Target, the fibronectin type-III domain of human usherin: PEGIPSPELFSDTPTSVIISWQPPTHPNGLVENFTIERRVKGKEEVTTLVTLPRSHSMRFIDKTSALSPWTKYEYRVLMSTLHGGTNSSAWVEVTTRPS

Starting antibody Fv, with heavy (HC) and light (LC) chains each numbered sequentially: VH: QVQLVQSGAEVKKPGASVKVSCKASGYTFKYLDSHWVRQAPGQGLEWMGRISIDSGETKYAPRLQDRVTMTRDTSTSTVYMELSSLRSEDTAVYYCARSFVDLILYWGQGTTVTVSS VL: DVVMTQSPLSLPVTLGQPASISCKSSQSLLDSDGYNMLNWFQQRPGQSPRRLIYWGDNRASGVPDRFSGSGSGTDFTLKISRVEAEDVGVYYCMQSYSEPWTFGQGTRLEIK

This is the structural model for those sequences.
């Protein structure tokens, strides 16, 4: 798929982030799954949070114990189709709420 | 902190229209949906519809679909709800709300609309 | 439309005692990813609604931990472990599974 819109992010609590996304503008086939990735701003290590089937609602809450208050994280969404391969959105920044 | 500030109370006669505004301040959420919910005196809450702040797309409750119109002005972070052909049963407090996905995060202070002859 | 039914509609409670409010939906609110699309709101006298619980059991920011949500599918419960004077008001459940979004009738909590 092509044209992967950047996700929307909202830190509801100091250790949680809600992610919402939209389907690709050029799906090039049926979207098979969505993968949510996270990294700490300024670090290269990427954490794969989840891979979700196409039937999943386009939202997810990250409330893992790895999130720290008042900390900048980046998230992106990867989308896969059977014959269009896998593409990703840009990284989007969010700062978790202070404790 | 985000605040939703609504226009002031209105008194209308049956058959008239009312237009209520709701302005967001203190923070800008580009992709929030705006909802309108009303509450008749002593009664519960009724969802009237929503508008996407980004796209302007709307969805209205079927009971109100032929009388309600929602619009937005992205430059002022303001949404509007207009209800036409008013009846006495439209007397209510009208709330705007902003949601992230299906989660209502913020509510306005409410606008009292009274429909009387 | 999904019908939301709350019980009780009136709930007198003694300060410091627990309170429990039931909300039942006419269809399952559990979406395909396992999230219950059920919300709880509090409306204090003379005020706008305030968010309490989302997705069945997630406490919103700023909500005291004496409030908790539970349940799945069609049956949901809001509990207040120790009722305080500031908890007086009307409590509503709302489903966000399908449009139109619909509310329960409300449960009026009062201190007796």
């Amino acid at each position: 798929p092509e044209g992967i819109p950047s996700p929307e992010l909202f830190s509801d609590t100091p250790t949680s982030v809600i992610i919402s996304w939209q389907p690709p503008t050029h799906p090039n086939g049926l979207v098979e799954n969505f993968t949510i990735e996270r990294r700490v701003k300024g670090k290269e290590e990427v954490t794969t949070l989840v891979t979700l089937p196409r039937s999943h609602s386009m939202r997810f809450i990250d409330k893992t114990s790895a999130l720290s208050p008042w900390t900048k994280y980046e998230y992106r969404v990867l989308m896969s189709t059977l014959h269009g391969g896998t593409n990703s959105s840009a990284w989007v920044e969010v700062t978790t709420r202070p404790s | 902190q985000v605040q939703l500030v609504q226009s002031g109370a209105e008194v209308k006669k049956p058959g008239a229209s009312v237009k209520v505004s709701c302005k967001a301040s203190g923070y800008t959420f580009k992709y929030l949906d705006s909802h309108w919910v009303r509450q008749a005196p002593g009664q519960g809450l009724e969802w009237m519809g929503r508008i996407s702040i980004d796209s302007g797309e709307t969805k209205y409750a079927p009971r109100l679909q032929d009388r309600v119109t929602m619009t937005r002005d992205t430059s002022t972070s303001t949404v509007y709800m207009e209800l036409s052909s008013l009846r006495s049963e439209d007397t209510a407090v009208y709330y705007c709300a902003r949601s992230f996905v299906d989660l209502i995060l913020y509510w306005g202070q409410g606008t009292t609309v009274t429909v009387s002859s | 439309d999904v019908v939301m039914t709350q019980s009780p509609l009136s709930l007198p409670v003694t300060l410091g005692q627990p309170a429990s409010i039931s909300c039942k939906s006419s269809q399952s609110l559990l979406d395909s990813d396992g999230y219950n699309m059920l919300n709880w709101f509090q409306q204090r006298p003379g005020q706008s609604p305030r968010r309490l619980i989302y997705w069945g059991d997630n406490r919103a920011s700023g909500v005291p931990d004496r409030f908790s949500g539970s349940g799945s599918g069609t049956d949901f419960t809001l509990k207040i472990s120790r009722v305080e004077a500031e908890d007086v008001g009307v409590y509503y459940c709302m489903q966000s599974y399908s449009e139109p979004w619909t509310f329960g009738q409300g449960t009026r909590l009062e201190i007796k």

All structures and binding changes here are computed predictions, not experimental observations.

Q: What consequence does HC p.Tyr31Glu/p.Val101Tyr/p.Leu105Ile have for binding to usherin?

A: Predicted binding becomes weaker. In the starting design, HC Tyr31, Val101 and Leu105 rest against target Glu8, Arg59 and Phe10, respectively. The variant cannot be placed reliably. A glutamate may be repelled by target Glu8, but no single change can be blamed. The starting design remains the baseline.

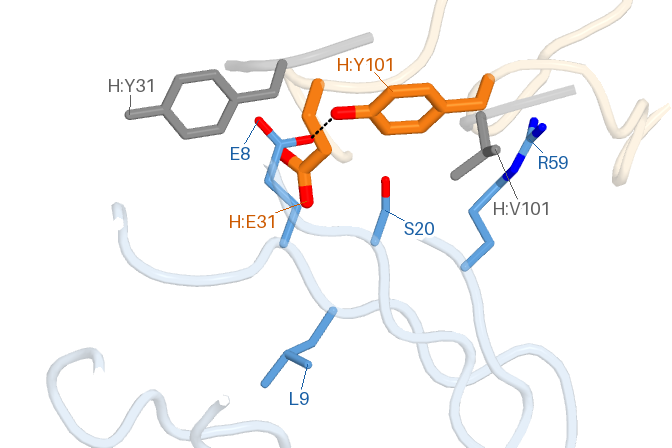
HC p.Tyr31Glu/p.Val101Tyr near target Glu8 and Arg59, with old side chains gray, new ones orange and target residues blue. Each close-up shows one of several predicted models, with close polar atoms joined by dashes; a bond that most other predictions lack is treated as absent in the text.

Q: Is binding increased, decreased or unchanged by HC p.Phe100Trp?

A: Decreased, by prediction. HC Phe100 covers a patch of target strands formed by Glu8, Leu9, Phe10, Ile18 and Ser20. Where the larger tryptophan would sit is uncertain, so contacts cannot explain the loss. Phenylalanine stays.

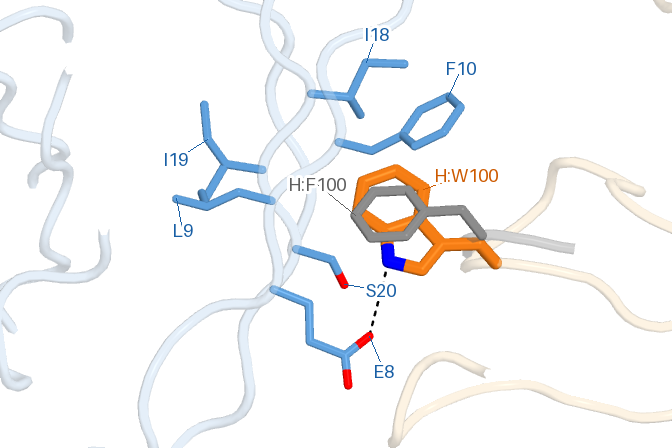
HC p.Phe100Trp beside target Glu8, Leu9, Phe10, Ile18 and Ser20.

Q: How does HC p.Tyr31Arg affect affinity for the target?

A: Predicted affinity increases. HC Tyr31 simply lies against target Glu8. Arginine adds a salt bridge and a backbone hydrogen bond to that residue, hydrogen-bonds to target Ser20 and reaches target Gln22. Its length and charge appear to suit this polar patch, and the variant becomes the baseline.

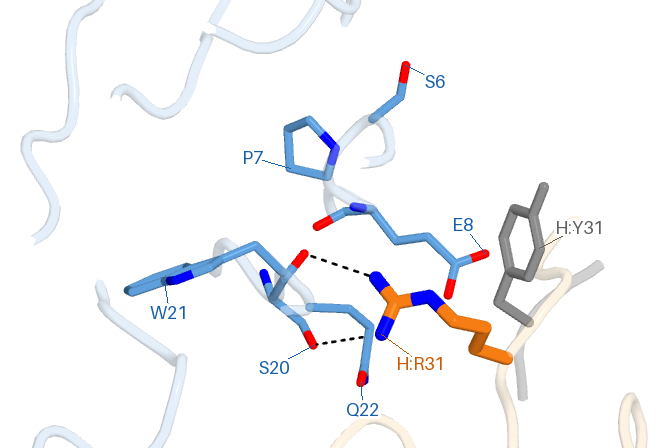
HC p.Tyr31Arg with target Glu8, Ser20 and Gln22.

Q: What happens to binding with HC p.Arg31Trp/p.Phe100Asn and LC p.Ser61Gly?

A: Modelled binding becomes much weaker. The changes remove the charge facing target Glu8, the ring over target Phe10 and Ile18, and the LC Ser61 hydroxyl near target Asp12 and Arg97. Any of these could matter, and no dependable structure shows what replaces them. The baseline stands.

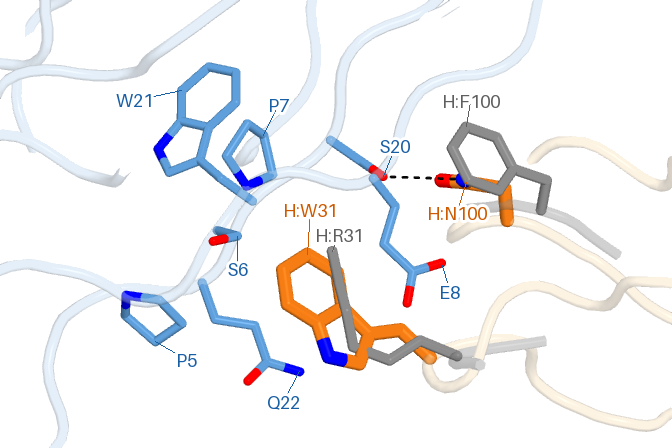
HC p.Arg31Trp/p.Phe100Asn near target Glu8, Ser20 and Gln22.

Q: Does HC p.Val101Glu with LC p.Met37Tyr/p.Tyr54Trp leave binding increased, decreased or unchanged?

A: Decreased, as computed. HC Val101 and LC Met37 both lean on target Arg59. HC Glu101 now forms a salt bridge with it and a hydrogen bond to target Ser20, while LC Tyr37 hydrogen-bonds to the same arginine. LC Trp54 preserves the tyrosine's contacts. However, LC Asp31 loses its own bridge to target Arg59, so the new partners may merely displace an existing one. The changes are dropped.

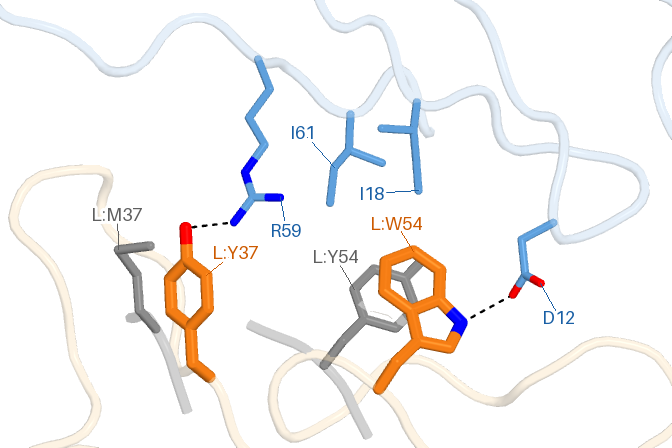
LC p.Met37Tyr/p.Tyr54Trp with target Asp12, Ile18, Arg59 and Ile61.

Q: What is the effect of HC p.Phe100Met and LC p.Ser61Thr on affinity?

A: Predicted affinity decreases. HC Met100 still meets target Phe10, Ile18 and Ser20 but misses target Glu8 and Leu9, and HC Arg31 loses its salt bridge. LC Thr61 touches target Arg97 without the serine's hydrogen bond to it. A flexible chain probably covers the strands less well than a ring, though either change could be responsible. Neither is kept.

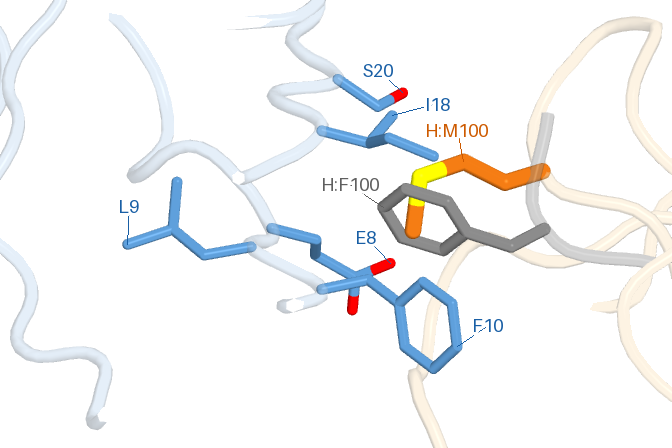
HC p.Phe100Met beside target Glu8, Leu9, Phe10, Ile18 and Ser20.

Q: What consequence does HC p.Phe100Trp have now that the baseline carries HC Arg31?

A: Essentially none; predicted binding is about unchanged. The indole hydrogen-bonds to target Glu8, which HC Phe29 now also touches. In exchange, contact with target Leu9 goes, along with the HC Arg31 backbone bond to target Glu8 and the HC Asp102 salt bridge to target Arg59. Gains and losses seem to cancel, and the baseline keeps phenylalanine.

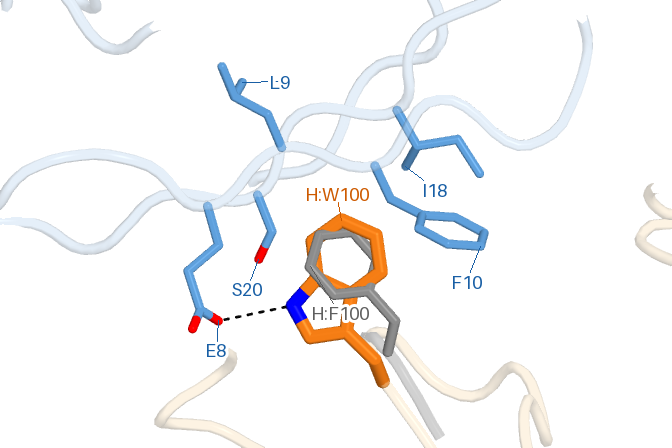
HC p.Phe100Trp among target Glu8, Leu9, Phe10, Ile18 and Ser20.

Q: Is binding increased, decreased or unchanged by HC p.Phe100Trp together with LC p.Ser32Lys?

A: Increased, by prediction. LC Ser32 only grazes target Ser55, whereas lysine hydrogen-bonds to that residue's backbone and to target Ser57. Neighboring LC Asp33 gains a salt bridge to target Arg59, and HC Trp100 makes the same trade as before. Since tryptophan alone is neutral on this baseline, the lysine makes the difference, probably through its longer reach. Both changes enter the baseline.

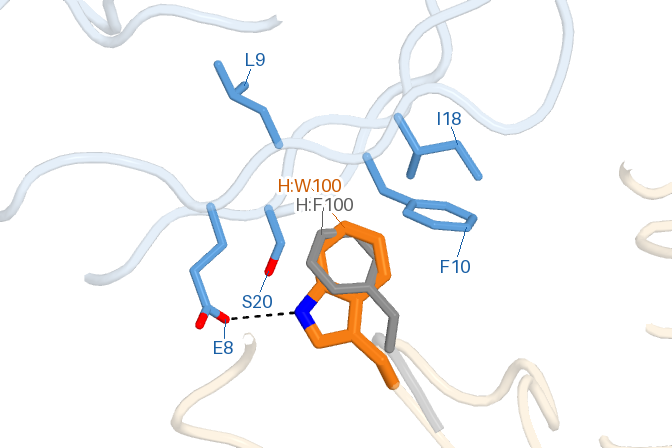
HC p.Phe100Trp with target Glu8, Phe10, Ile18 and Ser20.

Q: How do HC p.Phe29Lys/p.Val101Glu and LC p.Asp33Tyr affect affinity?

A: Computed affinity falls sharply. In the baseline, HC Phe29 lies against target Glu8 and Phe10, HC Val101 touches target Arg59, and LC Asp33 bonds to target Ser57 and Arg59. The variant's arrangement is unresolved, but charging two nonpolar positions while removing a well-paired carboxylate is plausibly costly. The baseline holds.

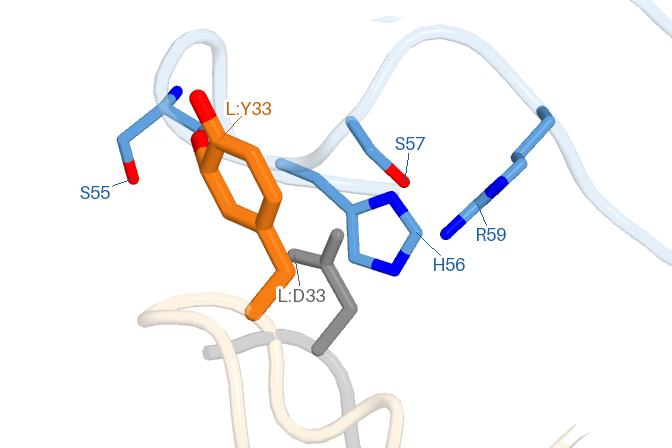
LC p.Asp33Tyr near target Ser55, His56, Ser57 and Arg59.

Q: What does HC p.Trp100Ile with LC p.Ala60Arg do to binding?

A: Binding is predicted to become much weaker. HC Trp100 spans the target strands and bonds to target Glu8, while LC Ala60 only brushes target Asp12. Isoleucine may be too small for the first site, or arginine too bulky for the second; no trustworthy structure settles it. Both are set aside.

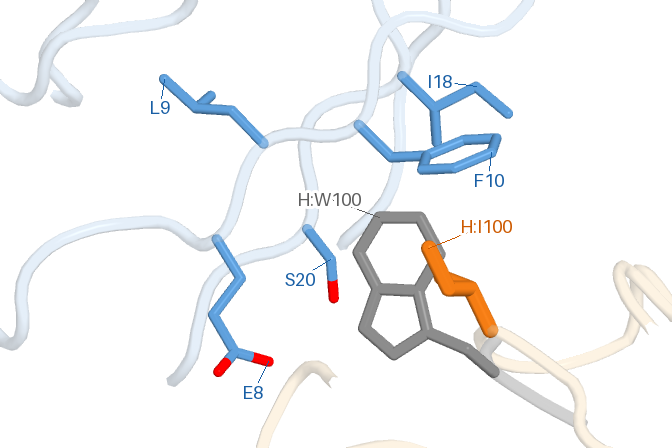
HC p.Trp100Ile beside target Glu8, Phe10, Ile18 and Ser20.

Q: Does HC p.Arg31Tyr leave binding increased, decreased or unchanged?

A: Greatly decreased, as modelled. HC Arg31 supplies a salt bridge to target Glu8, a hydrogen bond to target Ser20 and contact with target Gln22. With tyrosine, the complex has no well-defined geometry. This particular baseline seems to depend on the arginine's polar contacts, and it retains them.

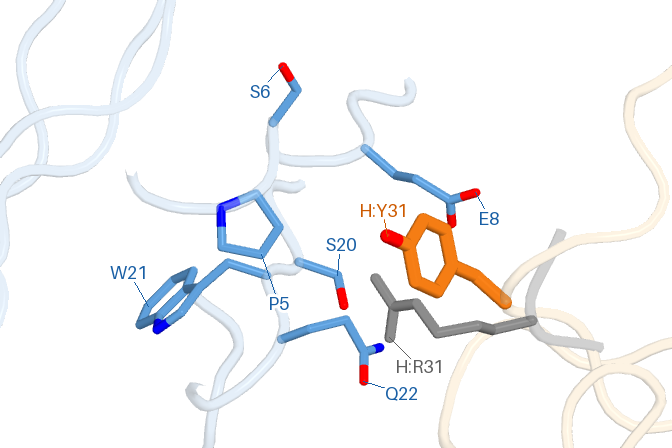
HC p.Arg31Tyr with target Glu8, Ser20 and Gln22.

Q: What effect does LC p.Lys32Met/p.Asp33Gln have on affinity?

A: Expected affinity decreases. LC Met32 cannot make the lysine's hydrogen bonds and finds no lasting contact. LC Gln33 only skims target Ser57 and Arg59, to which the aspartate bonds. A new contact between LC Tyr35 and target Ile61 apparently fails to compensate, and the baseline stays.

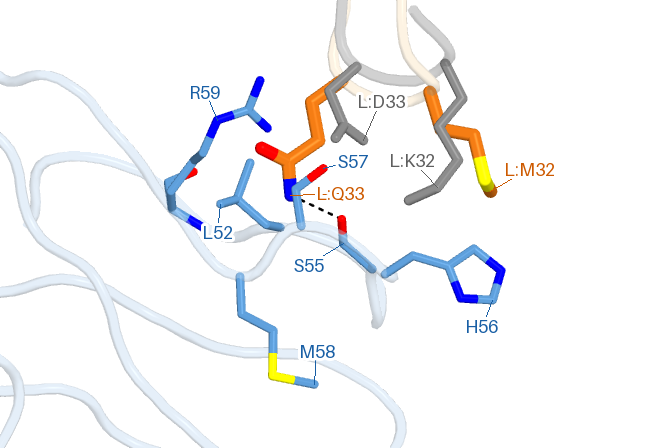
LC p.Lys32Met/p.Asp33Gln near target Ser55, His56, Ser57 and Arg59.

Q: What consequence do HC p.Arg31Tyr/p.Val101Ile and LC p.Ser61Tyr have for binding?

A: Predicted binding becomes stronger. HC Tyr31 gives up the salt bridge but bonds to target Glu8 through its backbone and still meets target Gln22. HC Ile101 keeps the valine's contact with target Arg59 and extends to target Ser20, while HC Trp100 gains target Leu9. LC Tyr61 loses the serine's hydrogen bond to target Arg97 but adds a backbone-to-backbone bond with target Asp12.

Because HC p.Arg31Tyr alone is strongly unfavorable, one or both companions must compensate, perhaps through a closer fit. All three changes join the baseline.

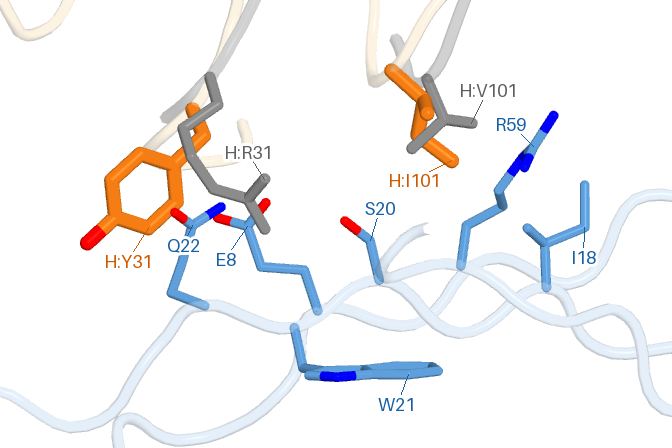
HC p.Arg31Tyr/p.Val101Ile with target Glu8, Ser20, Gln22 and Arg59.

Q: Is binding increased, decreased or unchanged by HC p.Asp102Gly with LC p.Tyr61Ser?

A: Decreased, by prediction. HC position 102 has no persistent target contact either way. LC Ser61 recovers the hydrogen bond to target Arg97 but loses the backbone pairing with target Asp12. Elsewhere, the HC Tyr31 backbone bond, the LC Asp33 salt bridge and the HC Trp100 contact with target Leu9 disappear. Glycine may loosen its loop, so the loss cannot be assigned to serine alone. Neither is retained.

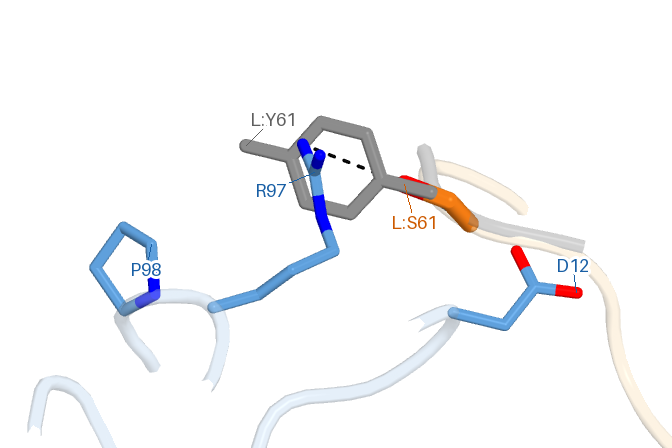
LC p.Tyr61Ser beside target Asp12, Arg97 and Pro98.

Q: How does affinity respond to HC p.Tyr31His/p.Trp100Tyr and LC p.Asp31Tyr?

A: Modelled affinity drops steeply. HC His31 touches target Glu8 without the earlier backbone bond. HC Tyr100 hydrogen-bonds to target Glu8 and Ser20 but misses target Leu9. LC Tyr31 exchanges a salt bridge with target Arg59 for contact with target Ser57, to which LC Lys32 and Asp33 each lose a hydrogen bond. Although HC Asp102 regains its bridge, disturbing both patches probably outweighs that. The baseline is unchanged.

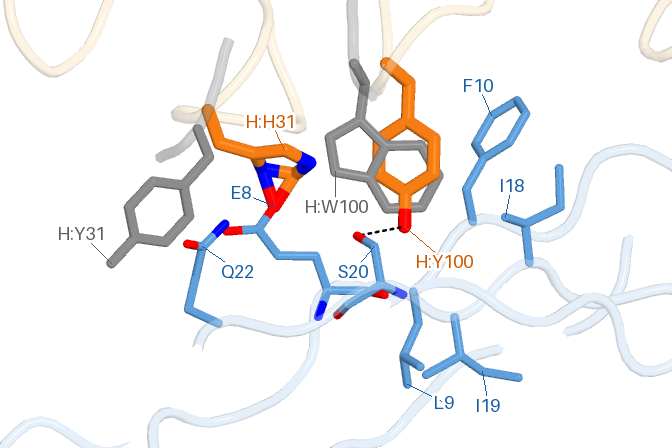
HC p.Tyr31His/p.Trp100Tyr with target Glu8, Phe10, Ile18, Ser20 and Gln22.

Q: What happens to binding with HC p.Tyr31Asn and LC p.Lys32Ser?

A: Computed binding becomes much weaker. HC Asn31 hydrogen-bonds to target Glu8 but no longer reaches target Gln22, and LC Ser32 lacks the lysine's bonds to target Ser55 and Ser57. HC Phe29 and Trp100 lose target Leu9, and HC Ile101 loses target Ser20. The shorter side chains seem to loosen both patches, despite gains that include the HC Asp102 salt bridge. The baseline remains.

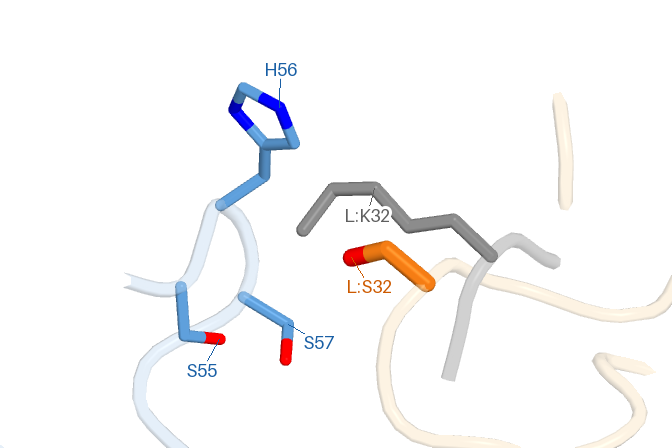
LC p.Lys32Ser near target Ser55, His56 and Ser57.

The best design overall differs from the start by HC p.Phe100Trp/p.Val101Ile and LC p.Ser32Lys/p.Ser61Tyr. It is predicted to bind far better, with a confidently modelled interface.

Its sequence: VH: QVQLVQSGAEVKKPGASVKVSCKASGYTFKYLDSHWVRQAPGQGLEWMGRISIDSGETKYAPRLQDRVTMTRDTSTSTVYMELSSLRSEDTAVYYCARSWIDLILYWGQGTTVTVSS VL: DVVMTQSPLSLPVTLGQPASISCKSSQSLLDKDGYNMLNWFQQRPGQSPRRLIYWGDNRAYGVPDRFSGSGSGTDFTLKISRVEAEDVGVYYCMQSYSEPWTFGQGTRLEIK

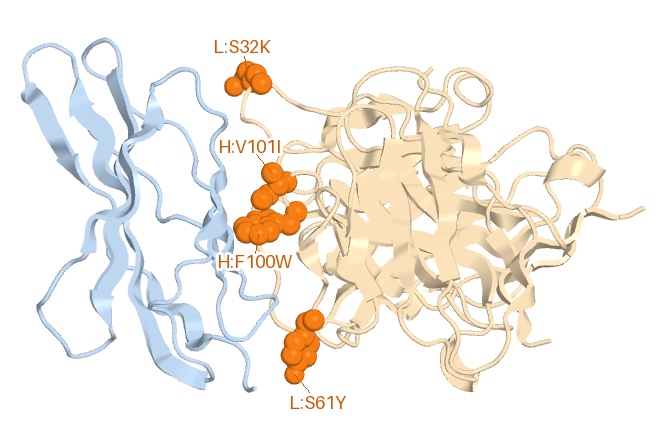
The whole final complex, with the target pale blue, the binder pale orange and side chains that differ from the start as orange spheres.

Over the target strands around Phe10 and Ile18, the predictions favor a broad aromatic at HC 100, supported by nonpolar HC Phe29, Ile101 and Leu105. Tryptophan serves in the best combination but offers no advantage over phenylalanine alone. Beside target Glu8, HC 31 also depends on context: arginine is preferred in single changes, and tyrosine works in the company of HC Ile101 and LC Tyr61.

From target Ser55 to Arg59, the predictions favor a long hydrogen-bond donor, LC Lys32, flanked by LC Asp31 and Asp33 to pair with the arginine, while LC Trp55 covers target Ile18, Arg59 and Ile61. Target Asp12 is met by the charge of LC Arg51 and hydrogen bonds from LC Tyr54 and Tyr61.

Judging from combined changes, the predictions disfavor nonaromatic residues at HC 100, glutamate at HC 101 and uncharged replacements at LC 31 to 33.